# Designing a nanobody against a hemerythrin-like protein

The target is a hemerythrin-like metal-binding protein from Sediminispirochaeta.

Target sequence: MSLITWNSDYELGIPGIDAQHKKFVEILNTFYDQLAASDIESKTKTLLDEVLDYTLYHFIEEERFMTKMGYEKLEEHKRLHEEIRGKIQAFRTSMDEGKLVMSMKITSELKDWIKNHILIEDKKYAEKYLQTQQ

Starting nanobody, numbered sequentially like the target: QVQLQESGGGLVQPGGSLRLSCAASGSDFPIVRMGWYRQAPGKQREQVATIMLYGWKPYADSVKGRFTISRDNAKNTVYLQMNSLKPEDTAVYYCNAVALLSDGSLEESWGQGTQVTVSS

Predicted structure:
């Protein structure tokens, strides 16, 4: 069962960003499936590292896009990125300290954050960008 | 502010190899992303290869299988091994680094560039 079921509502209309969002959702779904399977702890850590690396990669690319287009709420958007990255990093750090406690709360927070971010927050800059392309 | 020093560019024949290096200094903060971009005359700067904090290495499709990025975290140095070079690889190659500051913000830095020329 997927954490997030991808559909056309997630598409912003910017092909490069849409491809990155789709990949992000795939990585998160894989991580969630691993947690649900009660699998080997080291495999879970590896998948969370992939989430963190992709988070840093995607957010930097998205912030560069918003910078290039002159998005007026760029700093507000960057703070949203910093907040979720911090939560994921804190969870990863707790695993390194040898006390892994799987929390349904953190996975629910990630799901809700990603849905809200793509469906609402990212659409704000995407709509402004697409208007300038007319 | 991170300072980036690139080296290893030069002139090489088609099919040859070069190894680029970029050392990052002047930062008390972790470097969470390092990579290489290139710009040919009259073209936009494009990503070539990136290495992320936990080891993910996205490459441009045009260089997959020929270029290898690696990182020495102890030295904050990134390397680009370029094999099977083609005339199309001729460009100025720029190092890029992103530091994670204590307030959670990201600071991006660029090198001055090193020329790579692939010609008979």

None of these binders has been made or tested, so every structure and binding effect described here is a prediction.

## CDR2 and the target's D53 and Y57

The binder's Y54, in CDR2, lies against the target's D49, L52 and D53, and its backbone hydrogen-bonds to D53. How does predicted binding shift, if at all, with Y54R?

It shifts sharply downward, and the starting design remains the running best. The mutant cannot be placed on the target with confidence. Arginine might seem a natural partner for nearby aspartates, but its flexible, charged chain is probably a poor substitute for a flat ring.

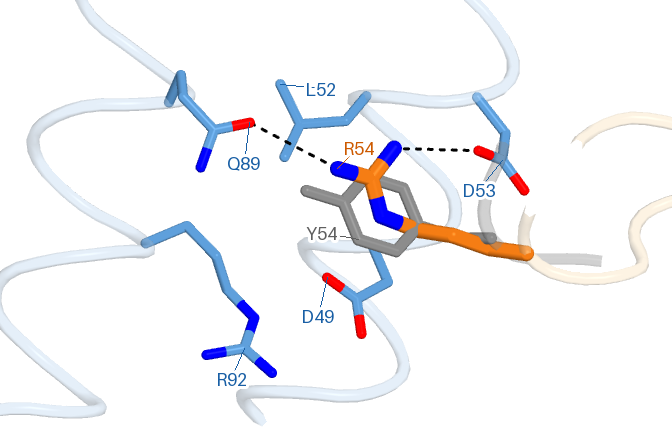
Y54R beside the target's D49, L52 and D53, with the old side chain in gray, the new one in orange and target residues in blue. Dashes in these pictures mark polar contacts in a single prediction; the discussion ignores those that don't recur across predictions.

Next along the binder, G55 also makes a backbone hydrogen bond to the target's D53. Is complex formation predicted to be favored or disfavored by G55Y?

Strongly disfavored, and the change is dropped. No reliable bound arrangement emerges. Glycine takes little room and allows backbone angles that other residues resist, so tyrosine may crowd the interface or distort the loop.

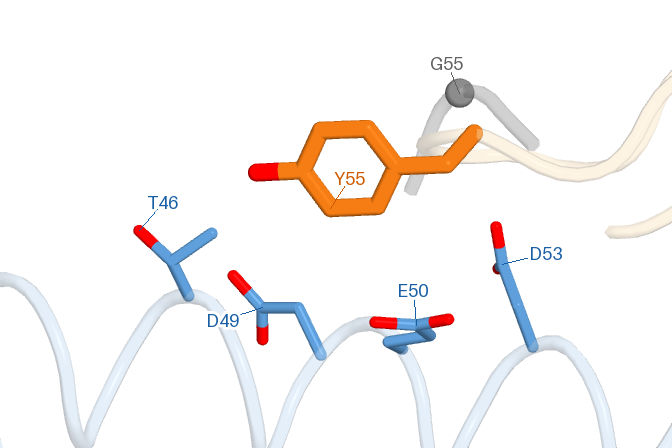
G55Y near the target's D49, E50 and D53.

The binder's P58, in CDR2, rests on the target's Y57, while E108, in CDR3, forms a salt bridge with the target's R64. Does combining P58N and E108D favor or disfavor predicted binding?

It favors binding, and both changes enter the running best. N58 still rests on Y57 and adds a hydrogen bond to it, while the shorter D108 keeps the salt bridge. The binder's L100 takes over from L106 against the target's R85, and the binder's Q47 loses its hydrogen bond to Y57. The interface may settle into a better fit, but neither change can be credited alone.

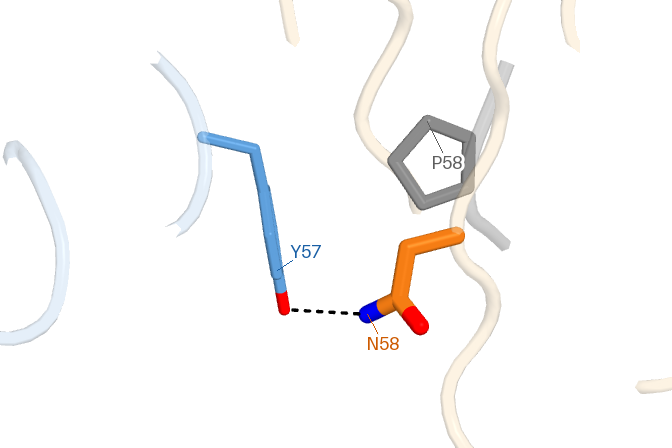
P58N next to the target's Y57.

Back in CDR2, the binder's Y54 has been covering the target's D49, L52 and D53. Does Y54V make the binder stickier in the prediction?

No, far less sticky, so tyrosine stays. The mutant has no dependable position on the target. Valine is hydrophobic but short and branched, and it probably cannot span the surface that the ring covers.

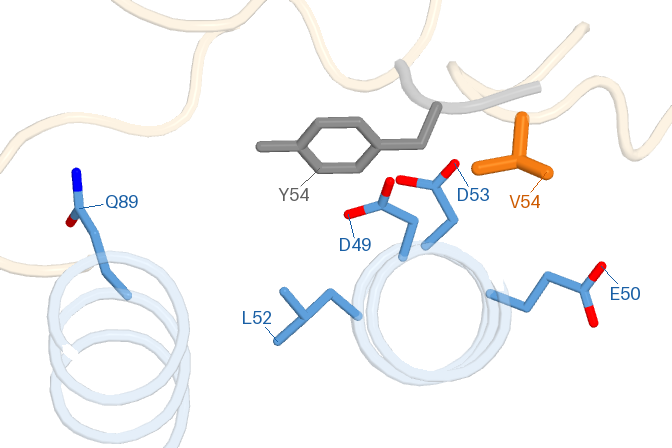
Y54V with the target's D49, L52 and D53.

## Along the target's helix from D53 to R64

In CDR3, the binder's L106 touches the target's I60. Does predicted binding survive L106F intact?

Yes, and it improves, making this mutant the running best. F106 keeps I60 and also reaches the target's L56, F59 and E63, although the binder's N96 loses its hydrogen bond to R64. The larger ring plausibly covers more of this mostly hydrophobic patch.

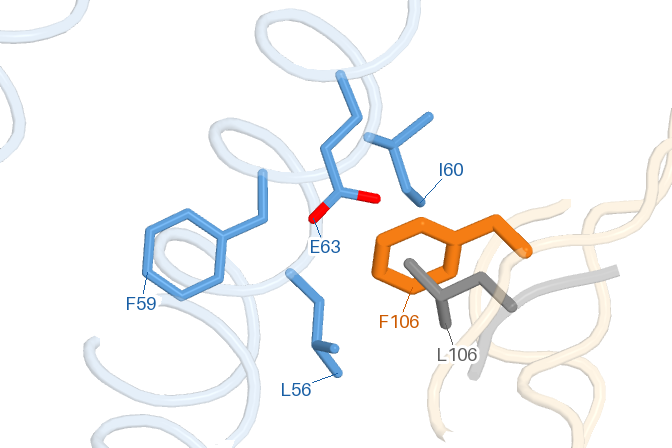
L106F among the target's L56, F59, I60 and E63.

The binder's N58 both leans on the target's Y57 and hydrogen-bonds to it. Is the N58K mutant predicted to outperform the running best?

No, the two are on par, and asparagine is retained. Lysine lies against Y57 without the hydrogen bond. That bond therefore seems dispensable, which cautions against using it to explain the earlier gain from P58N and E108D.

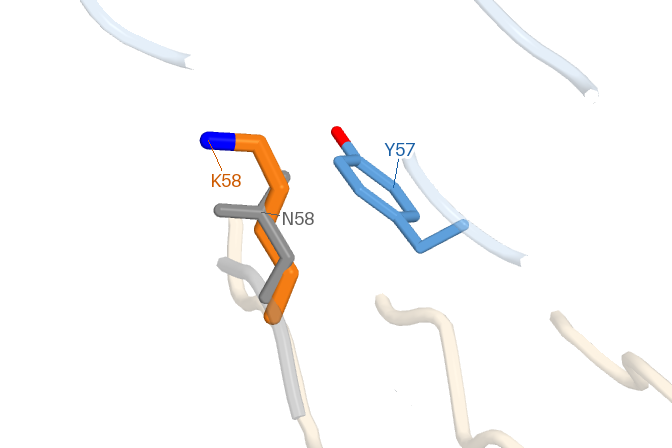
N58K beside the target's Y57.

In CDR1, the binder's V32 sits against the target's L56. Which way, if any, does V32W shift predicted binding?

Steeply downward, so valine is kept. The mutant yields no trustworthy complex. Tryptophan is also hydrophobic, but it is probably too bulky for the space that valine occupies against the helix.

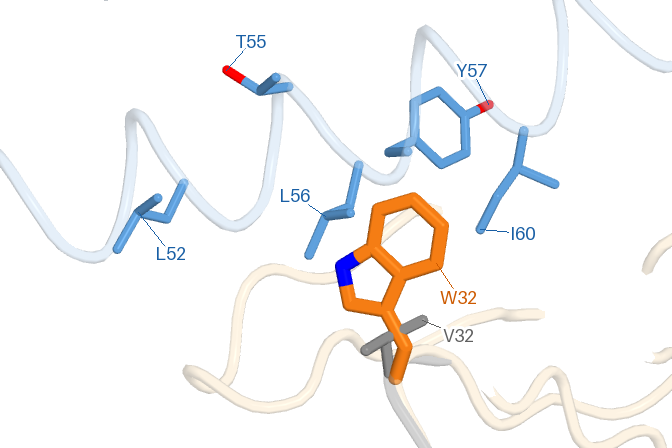
V32W laid onto the earlier design's pose, near the target's L52, L56 and I60.

The binder's W56, in CDR2, spreads over the target's E50, D53, Y54 and Y57, with a backbone hydrogen bond to D53. Is the modelled complex favored or disfavored by W56N?

Disfavored, and the running best stands. Asparagine keeps the backbone bond and adds another hydrogen bond to D53, but it no longer reaches the target's E50, Y54 or Y57. The bond from the binder's N58 to Y57 also disappears. The added polar contact apparently cannot repay the loss of tryptophan's broad surface.

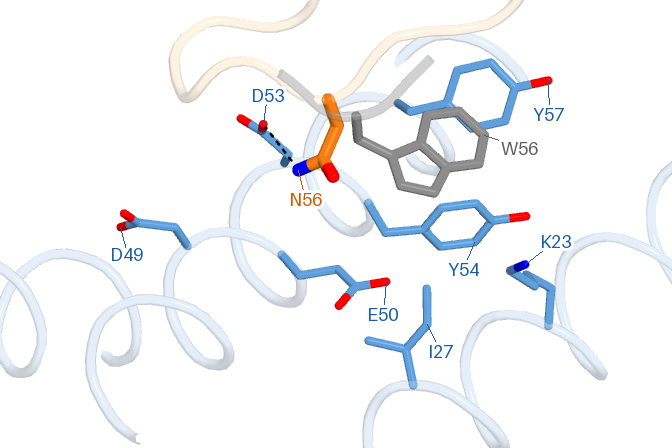
W56N with the target's E50, D53, Y54 and Y57.

The binder's R33, in CDR1, contacts the target's Y57 and I60 and forms a salt bridge with E61, while lying close to the like-charged R64. Does R33L favor or disfavor predicted binding?

It favors binding and joins the running best. Leucine keeps only the contact with I60. Elsewhere, the binder's T50 now meets Y57, and N96 recovers its hydrogen bond to R64. Removing repulsion from R64 while keeping a hydrophobic partner for I60 probably outweighs the lost salt bridge.

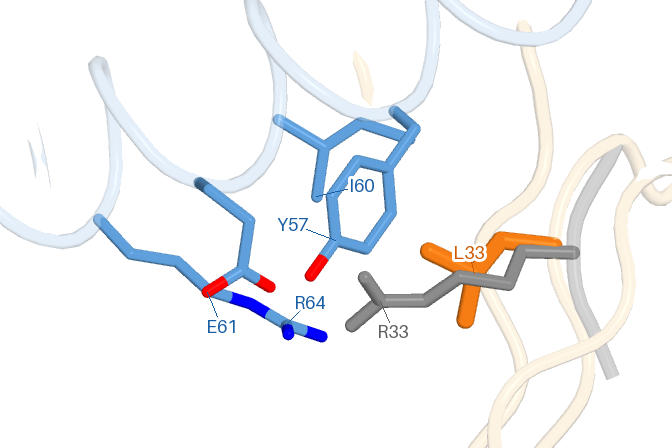
R33L near the target's Y57, I60, E61 and R64.

## CDR3 and the target's I60, R64 and E82

In CDR3, the binder's V98 rests on the target's I60, and S105 only grazes the target's E82. Are V98K and S105N together expected to make the binder stickier?

No, much less sticky, and neither is kept. K98 still touches I60, and N105 hydrogen-bonds to the target's K78. However, the binder's Y37 and N96 lose their hydrogen bonds to R64, and T50 leaves Y57. Placing a positive charge near R64 is a plausible cause, though the two changes cannot be separated here.

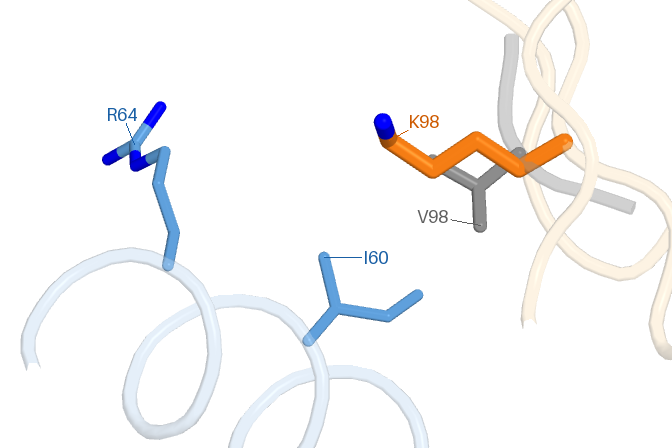
V98K beside the target's I60 and R64.

The binder's D103 brushes the target's E82, while D108 holds the salt bridge to R64. Does predicted binding come through D103Y and D108N intact?

No, it weakens, and both aspartates stay. Y103 makes similarly little contact with E82, and N108 offers R64 a neutral hydrogen bond in place of the salt bridge. The backbone of the binder's G104 gains a bond to the target's R85. Losing the charge pair may explain the decline, but a contribution from D103Y cannot be excluded.

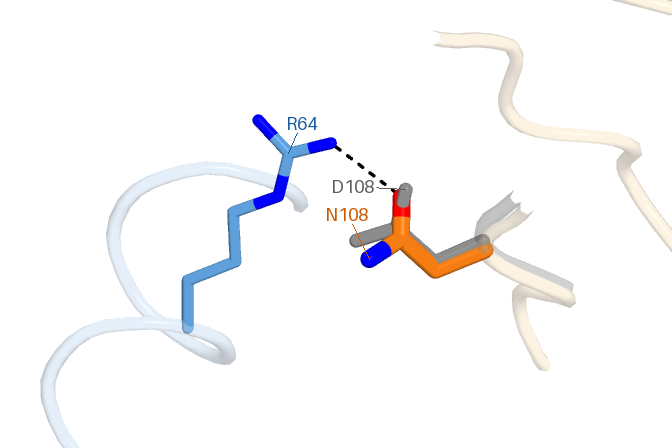
D108N next to the target's R64.

## The CDR2 turn and the target's D49 to D53

In the running best, the binder's Y54 touches the target's R92 as well as D49, L52 and D53, and keeps its backbone bond to D53. Is the Y54N mutant predicted to bind better?

No, it falls far behind and is set aside. Asparagine touches and hydrogen-bonds to D53 but gives up D49, L52 and R92. The backbone bonds to D53 from binder positions 53 and 54 are also lost. As with arginine and valine, the missing ring is the likely problem.

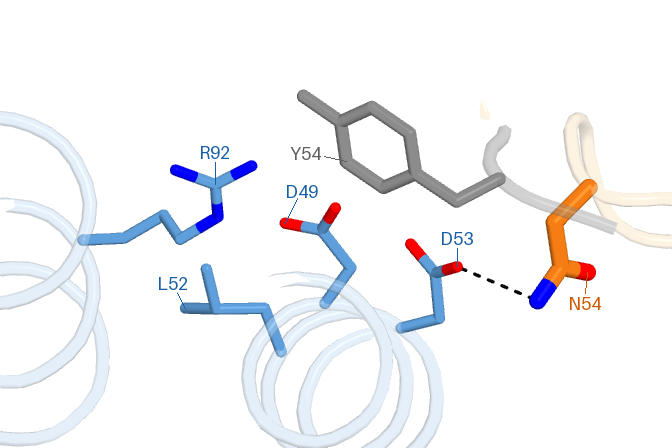
Y54N with the target's D49, L52, D53 and R92.

Y54H replaces that same binder tyrosine, which spans the target's D49, L52, D53 and R92. Does predicted binding shift?

Not appreciably, so the running best keeps tyrosine. Histidine lies against D49 and D53, preserves the backbone bond and adds a further hydrogen bond to D53. Contact with L52 and R92 is lost, as is the backbone bond from the binder's L53. Among the replacements tried here, only this aromatic one holds up, suggesting that a flat ring is what matters.

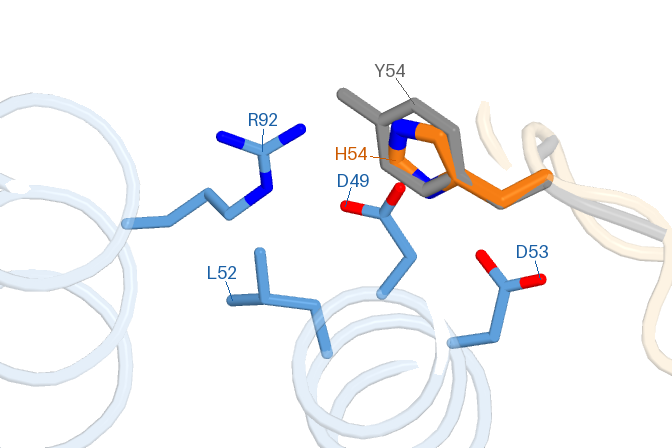
Y54H with the target's D49, L52, D53 and R92.

## The target's I60, R64 and neighboring surfaces

The binder's V98 contacts the target's I60, and D108 pairs with R64. Is complex formation predicted to be favored or disfavored by V98L with D108E?

Disfavored, so neither is carried forward. L98 still touches I60, and E108 still forms the salt bridge. Yet the binder's F106 loses the target's F59 and E63, and T50 loses Y57. Both new side chains are longer and may nudge the binder out of its close fit, though either could be responsible.

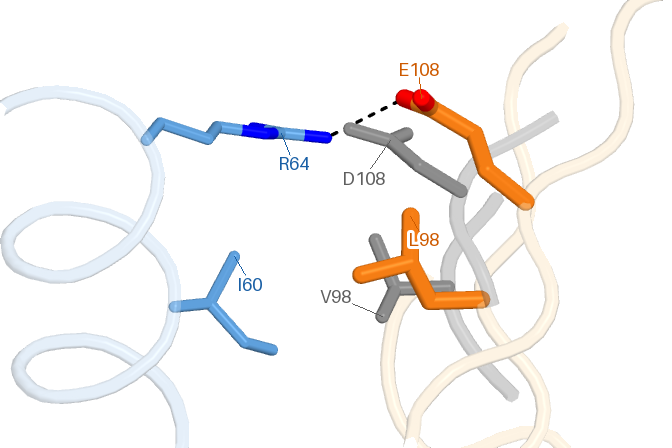
V98L and D108E beside the target's I60 and R64.

The binder's Y54 covers the target's D49, L52, D53 and R92, while F106 covers L56, F59, I60 and E63. Does pairing Y54H with F106L favor or disfavor predicted binding?

It does neither, and the running best is unchanged. Histidine makes the same contacts as before, with the binder's L53 again losing its backbone bond, and L106 touches only I60. Since L106F helped earlier, reversing it might be expected to hurt, and the contacts do not explain why it does not. The benefit of phenylalanine may depend on the rest of the design.

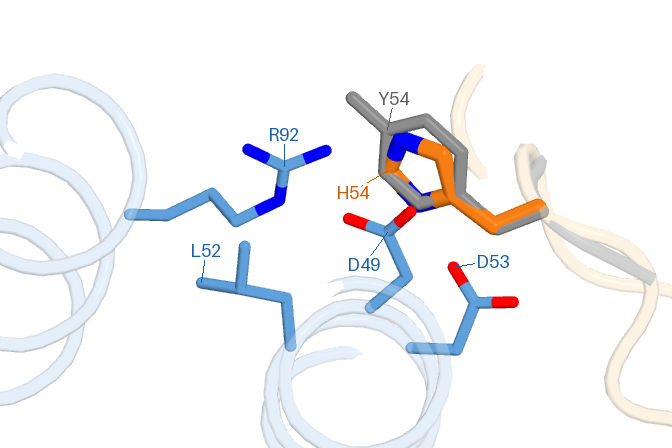
Y54H, from the mutant that also carries F106L, near the target's D49, L52, D53 and R92.

The binder's N96, in CDR3, hydrogen-bonds to the target's R64. Does N96W make the binder stickier in the prediction?

No, less sticky, and asparagine remains. Tryptophan lies against R64 without the hydrogen bond. The binder's framework residue Y37 also loses its bond to R64, and T50 comes away from Y57. The bulky ring probably disrupts the polar groups gathered around the arginine.

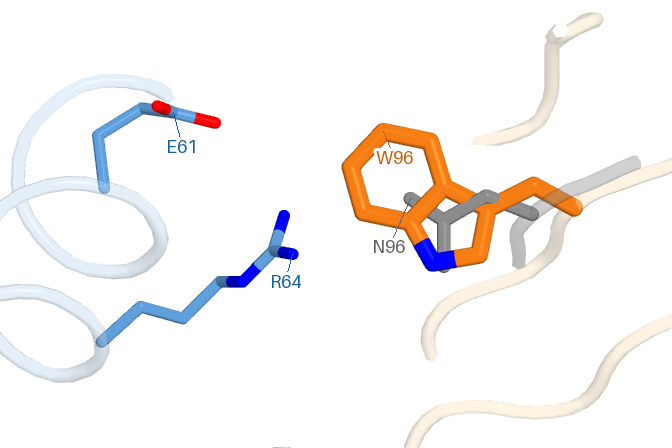
N96W near the target's E61 and R64.

## What this target wants from a binder

The best design overall carries R33L, P58N, L106F and E108D. It is predicted to bind far better than the starting nanobody, with a confidently modelled interface.

Final sequence: QVQLQESGGGLVQPGGSLRLSCAASGSDFPIVLMGWYRQAPGKQREQVATIMLYGWKNYADSVKGRFTISRDNAKNTVYLQMNSLKPEDTAVYYCNAVALLSDGSFEDSWGQGTQVTVSS

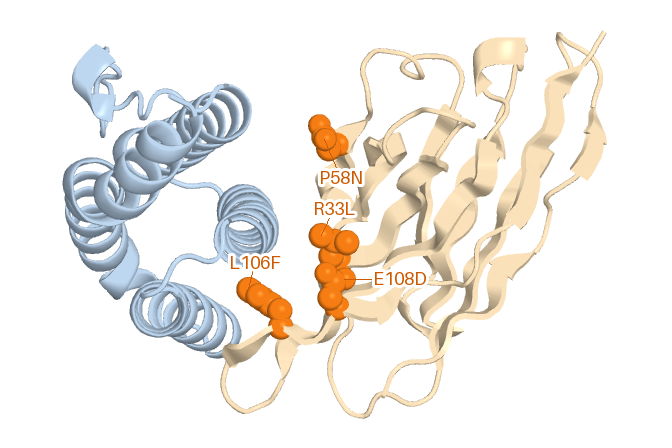
The whole final complex, with the target in pale blue, the binder in pale orange and the side chains that differ from the start as orange spheres.

Around the target's D53, the predictions favor backbone hydrogen bonds from CDR2, supported by aromatic side chains. The binder does well with tyrosine or histidine at 54, glycine at 55 and tryptophan at 56. Position 58, against the target's Y57, accepts either asparagine or lysine.

Over the target's L56 and I60, they favor hydrophobic residues of the right size: valine at binder positions 32 and 98, and leucine at 33. Phenylalanine at 106 extends this patch to the target's F59, although its advantage is not seen in every background.

At the target's R64, they favor an acidic partner, here the binder's D108, with hydrogen bonds from Y37 and N96.

The predictions argue against large rings at binder positions 32, 55 and 96, against giving up the rings at 54 and 56, and probably against positive charge near the target's R64. An added hydrogen bond does not appear to make up for a lost aromatic surface.